Researcher: The target is a RelE/ParE family toxin from a type II toxin-antitoxin system of Nocardia: MRDTTAAKLVQFVGRPLDELRDFPAEAKDEAGHHIYLAQLGDTPPGSKAMPDIGRGVREIRIAENDGWFRVLYIAELKGRVWVLHCFQKKSNQIPKTAKDMGIKRYKLAVDEAKEL

The starting nanobody, numbered sequentially along its chain, is: QVQLQESGGGLVQAGGSLRLTCALSERTSSIYFLGWFRQPPGKEREFVASLSRRRGITHYTDSVKGRFTISRDNAENTLYLQMNSLKTEDTAVYYCAAGELLIVNTPEAYDYWGQGTQVTVSS

Modeller: All structures and binding outcomes here are computed predictions, not experimental measurements.

Researcher: Imagine the starting nanobody with E100S+I103L, both in CDR3. How would its affinity compare?

Modeller: Predicted affinity is lower, so the start remains the reference. Ser100 still touches target Lys28 but cannot keep the glutamate's salt bridge. Leu103, branched differently from isoleucine, retains target Phe12 and Ile35 but loses Val10. Either edit could be responsible.

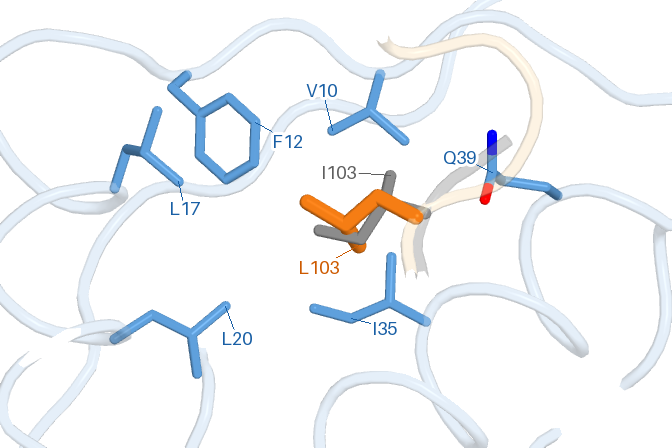
I103L near target Val10, Phe12 and Ile35, with the old side chain gray, the new one orange and target residues blue. Each close-up shows one of several predicted models, with close polar atoms joined by dashes; the text goes by what most predictions agree on, which may be fewer bonds.

Researcher: Is Y32L+L102H predicted to be the better binder?

Modeller: Yes, predicted better, and it becomes the reference. In CDR1, Leu32 rests against target Asp29, which the tyrosine only grazed. In CDR3, position 102 moves from target His33 to Tyr36. Ring-to-ring packing may suit that spot, though the edits' contributions cannot be separated.

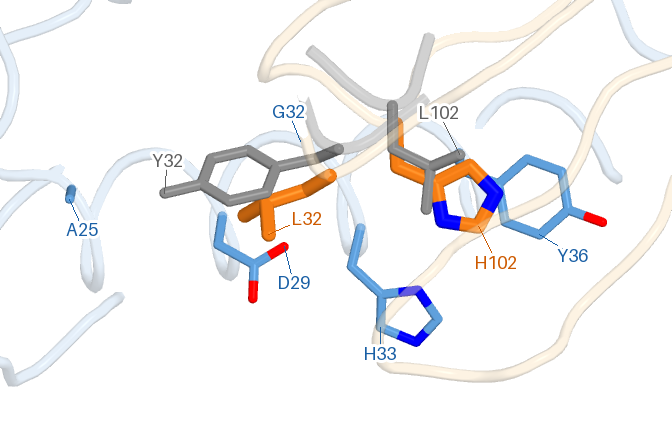
L102H and Y32L with target Asp29, His33 and Tyr36.

Researcher: Would E108W+D111W, in CDR3, give me a better binder?

Modeller: No, the prediction is far worse. Glu108 lay against target Phe12 and Leu17, with a backbone hydrogen bond to Arg21, and Asp111 formed a salt bridge with that arginine. Neither tryptophan holds a steady contact, and the binder shifts. Bulky neutral rings seem a poor substitute for acids near this positive charge.

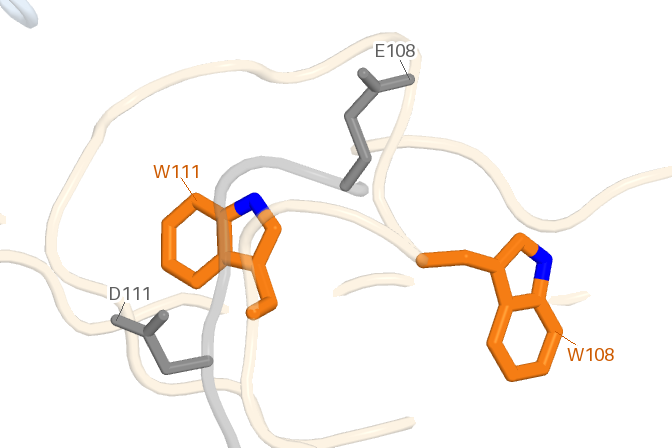
E108W and D111W, with the old binder laid onto the new pose and no target residue close enough to draw.

Researcher: Does I103F+T106V do anything to binding?

Modeller: Yes, it weakens predicted binding. Phe103 adds target Leu20 to the isoleucine's partners, and Val106 settles against target Phe12. However, binder Val104 loses target Tyr36 and its backbone bond to Gln39, while binder Asn105 switches its hydrogen bond from target Ala7 to Val10. The added hydrophobic packing may come at the price of displacing CDR3.

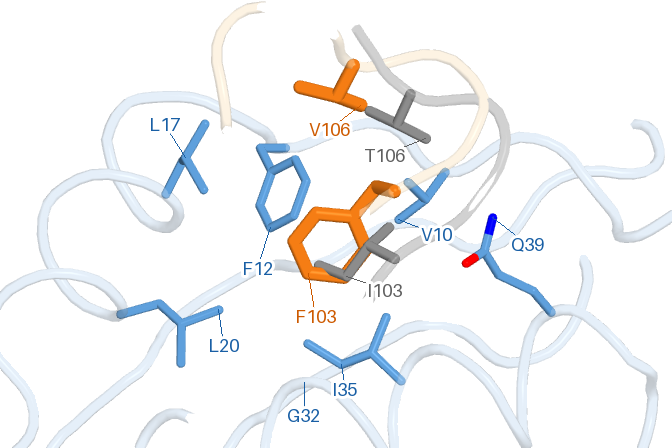
I103F and T106V with target Val10, Phe12, Leu20 and Ile35.

Researcher: Is I57F+V104M a favourable change?

Modeller: No, it is predicted to be strongly unfavourable. In CDR2, Phe57 touches target His33 as well as Tyr36. In CDR3, Met104 keeps target Tyr36 and reaches Ala7, but the backbone hydrogen bond to Gln39 disappears. Larger side chains on both loops may crowd the tyrosine.

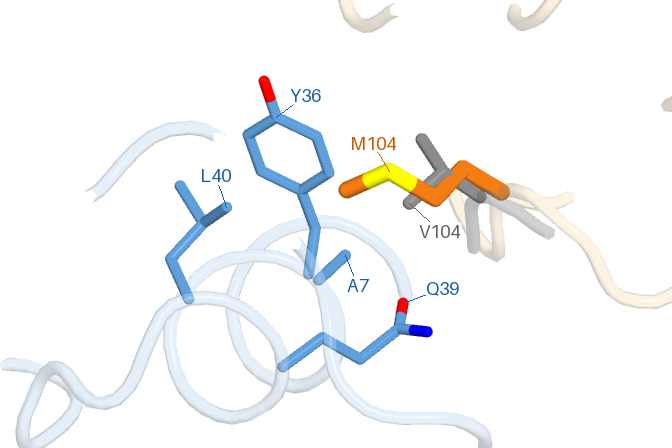
V104M with target Ala7, Tyr36 and Gln39.

Researcher: Suppose the reference carries T106V+E108K. What happens to affinity?

Modeller: It is predicted to fall. Val106 contacts target Val10, which threonine only brushed. Lys108 keeps the backbone bond to target Arg21 but loses the glutamate's packing on Phe12 and Leu17. A positive charge near the arginine may hurt, although T106V was also in an earlier losing variant.

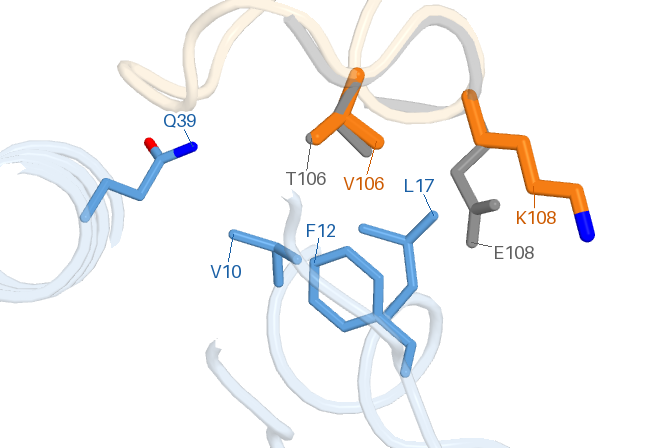
E108K and T106V with target Val10, Phe12 and Leu17.

Researcher: Does F33N+E100S come out ahead?

Modeller: Yes, it is predicted better and becomes the reference. Binder position 33, in CDR1, has no steady target contact before or after, and Ser100 again gives up the salt bridge to target Lys28. Elsewhere, binder His102 gains packing and a hydrogen bond with target His33, and binder Thr106 bonds to the target's Val10 backbone, though binder Ile103 loses target Phe12. Smaller residues may let CDR3 settle differently. The salt bridge appears dispensable, casting suspicion on I103L in the first variant.

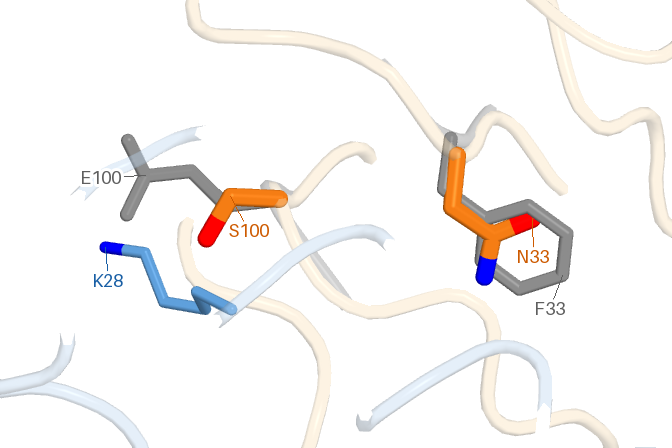
E100S and F33N with target Lys28.

Researcher: Would ordering L101M+I103L get me a better binder?

Modeller: No, a worse one by prediction. In CDR3, Met101 keeps target Leu20 and Lys28 and adds Gly32, while Leu103 trades target Val10 for Gly32. Binder His102 loses target His33, and binder Asn105 loses its bond to target Ala7. Leucine at 103 has now lost Val10 in both settings, suggesting a poorer fit, though it never appears alone.

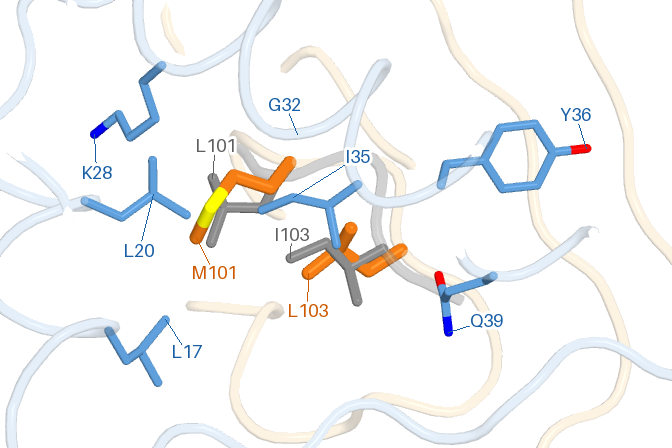
I103L and L101M with target Leu20, Lys28, Gly32 and Ile35.

Researcher: What does L32K+H59K do to binding?

Modeller: Predicted binding is far weaker, with no reliable pose, so the lysines' contacts are unknown. Leu32 lay against target Asp29, and His59, in CDR2, hydrogen-bonded to target Tyr36 and the Thr5 backbone. A flexible, charged lysine may be unable to replace that ring, but either edit could be at fault.

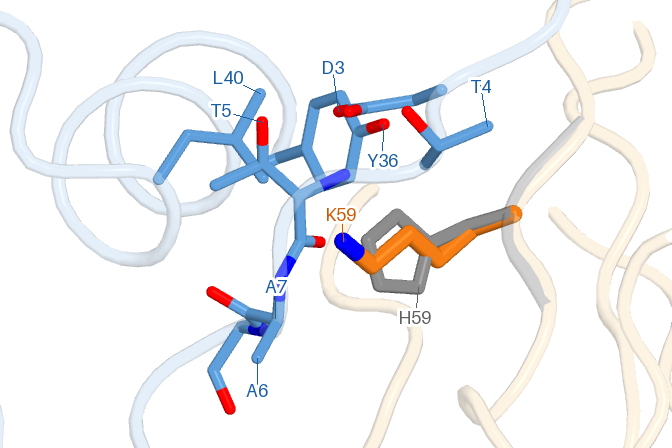
H59K laid onto the earlier design's pose, near target Thr5, Ala7 and Tyr36.

Researcher: Is I57L+D111Y favourable?

Modeller: No, unfavourable in the prediction. Leu57 only skims target Tyr36, where isoleucine packed against it. Tyr111 lies against target Arg21 but cannot form the aspartate's salt bridge. Binder His102 also loses target His33. Both isoleucine's shape and aspartate's charge plausibly matter.

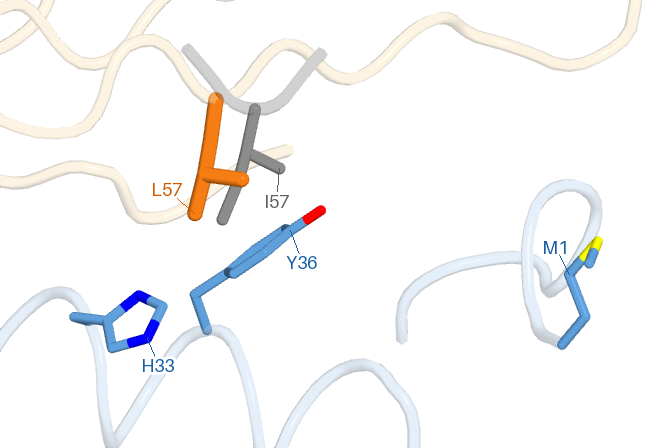
I57L with target His33 and Tyr36.

Researcher: How would affinity compare with R54K+I103V?

Modeller: It is predicted to be much lower. In CDR2, Lys54 keeps the salt bridge to target Asp29 but lacks arginine's packing there. Val103 retains target Val10 and Ile35. Binder Thr106 loses its bond to target Val10, and binder Glu108 loses target Phe12. These modest changes do not fully explain so large a drop.

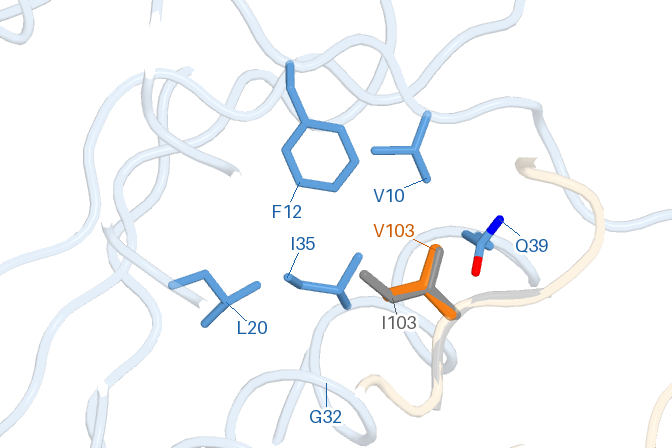
I103V with target Val10, Phe12 and Ile35.

Researcher: Is L32I+H102F predicted to improve on the reference?

Modeller: Yes, it is predicted better and takes over as the reference. Ile32 has only a glancing contact with target Asp29. Phe102 stays against target Tyr36 but gives up histidine's contacts with His33, and binder Asn105 loses a hydrogen bond to target Gln39. A more hydrophobic ring may suit the tyrosine, but the contacts alone don't explain the gain.

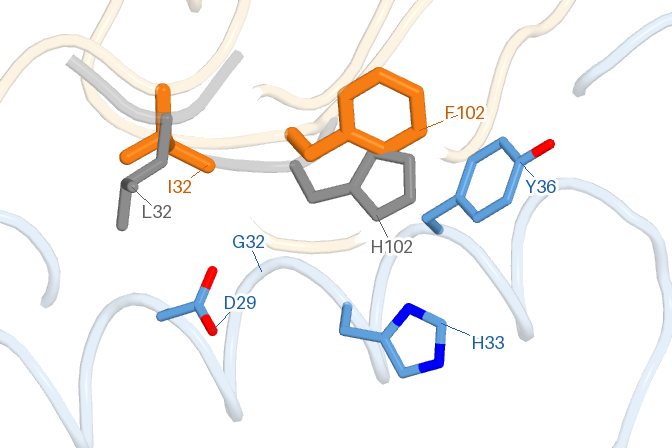
H102F and L32I with target Asp29, His33 and Tyr36.

Researcher: Would N33F+F102V give me a better binder?

Modeller: No, it is predicted to be much worse. The restored Phe33 still has no steady hold on the target. Val102 touches target Gly32 instead of Tyr36, and binder Thr106 lets go of target Val10. New hydrogen bonds to target Lys28 and Gln39 evidently don't compensate. Valine may be too short to reach the tyrosine, though reversing F33N could also contribute.

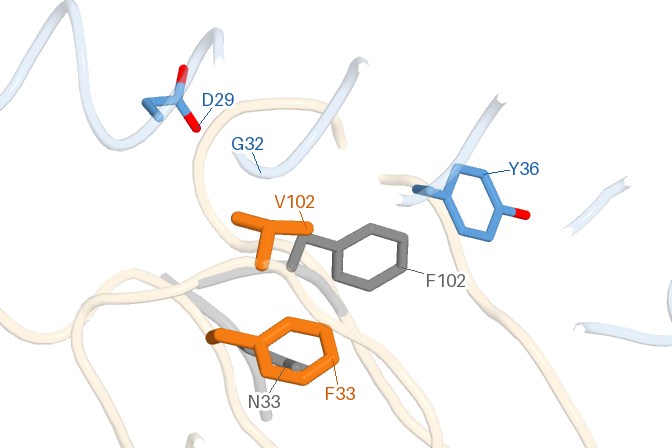
F102V and N33F with target Asp29, Gly32 and Tyr36.

Researcher: Does S100N+N105D affect binding?

Modeller: Yes, it weakens it greatly in the prediction. Asn100, like serine, hardly meets target Lys28. Asp105 loses the hydrogen bond to the target's Ala7 backbone, and neighbouring Val104 and Thr106 lose theirs to target Gln39 and Val10. Unlike asparagine, a charged aspartate side chain cannot donate a hydrogen bond, which may unsettle this stretch of CDR3.

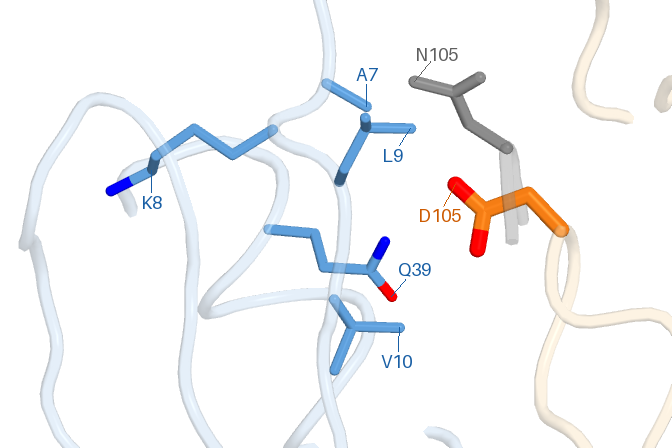
N105D with target Ala7, Lys8, Leu9, Val10 and Gln39.

Researcher: Would R55Y+L101E be favourable?

Modeller: No, it is predicted to be highly unfavourable, and no trustworthy pose emerges. Arg55, in CDR2, formed salt bridges with target Asp29 and Glu30 and lay against His33. Leu101 packed against target Leu20 and Lys28. Removing the charge facing an acidic patch and putting a charge beside a leucine could each be costly.

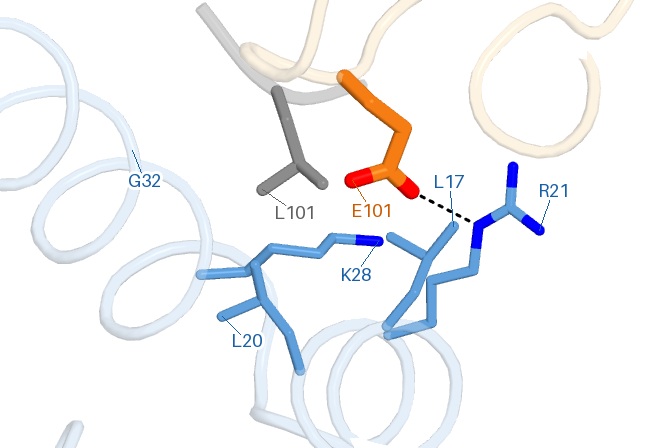
L101E with target Leu20, Arg21 and Lys28.

Researcher: Imagine the reference with I103V+N105R. How does affinity compare?

Modeller: Predicted affinity is roughly unchanged, so the reference stays. Val103 keeps target Val10 and Ile35. Arg105, a hydrogen-bond donor like asparagine, preserves the bond to the target's Ala7 backbone and adds packing on Leu9. Valine's tolerance here hints that R54K drove the earlier drop, unless Arg105 is offsetting a cost.

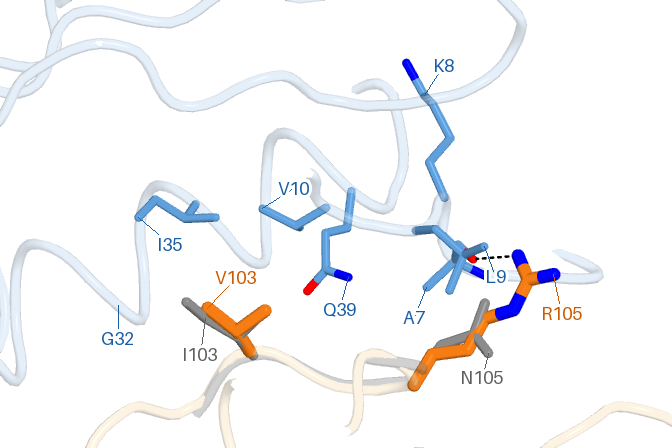
I103V and N105R with target Ala7, Leu9, Val10 and Ile35.

Researcher: Which design is best overall?

Modeller: The one carrying Y32I+F33N+E100S+L102F, predicted to bind far better than the start, with a confidently modelled interface: QVQLQESGGGLVQAGGSLRLTCALSERTSSIINLGWFRQPPGKEREFVASLSRRRGITHYTDSVKGRFTISRDNAENTLYLQMNSLKTEDTAVYYCAAGSLFIVNTPEAYDYWGQGTQVTVSS

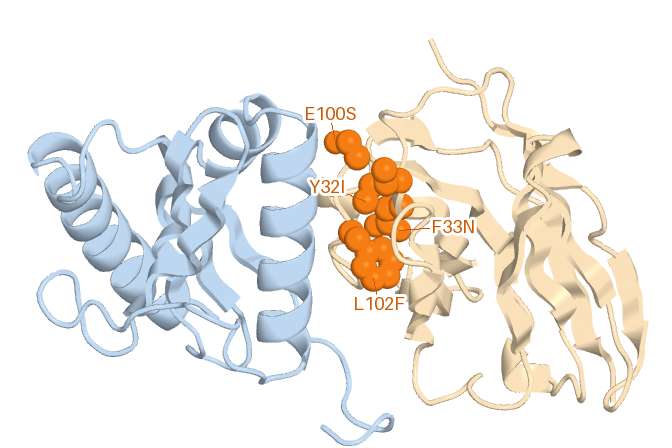
The final complex, with the target pale blue, the binder pale orange and side chains that differ from the start as orange spheres.

Researcher: What does this target want from a binder?

Modeller: Edits came in pairs, so individual preferences are inferred. The predictions favour surrounding target Tyr36 with binder Ile57, His59, Val104 and an aromatic ring at 102. They favour compact hydrophobic residues nearby: Leu101 against target Leu20 and Lys28, and isoleucine, or perhaps valine, at 103 against target Val10 and Ile35.

They also favour matched charges, with binder Arg54 and Arg55 facing target Asp29 and Glu30, Asp111 paired with target Arg21, and Glu108 retained nearby. A hydrogen-bond donor at 105 and threonine at 106 engage the target's backbone at Ala7 and Val10. Smaller polar residues at binder positions 33 and 100 do well together.

The predictions argue against leucine or phenylalanine at 103, extra bulk at 57 and 104, acids at 101 or 105, lysines at 32 and 59, and aromatic replacements for the charged residues. Extra contacts offer little when CDR3 loses its hydrogen bonds to the target.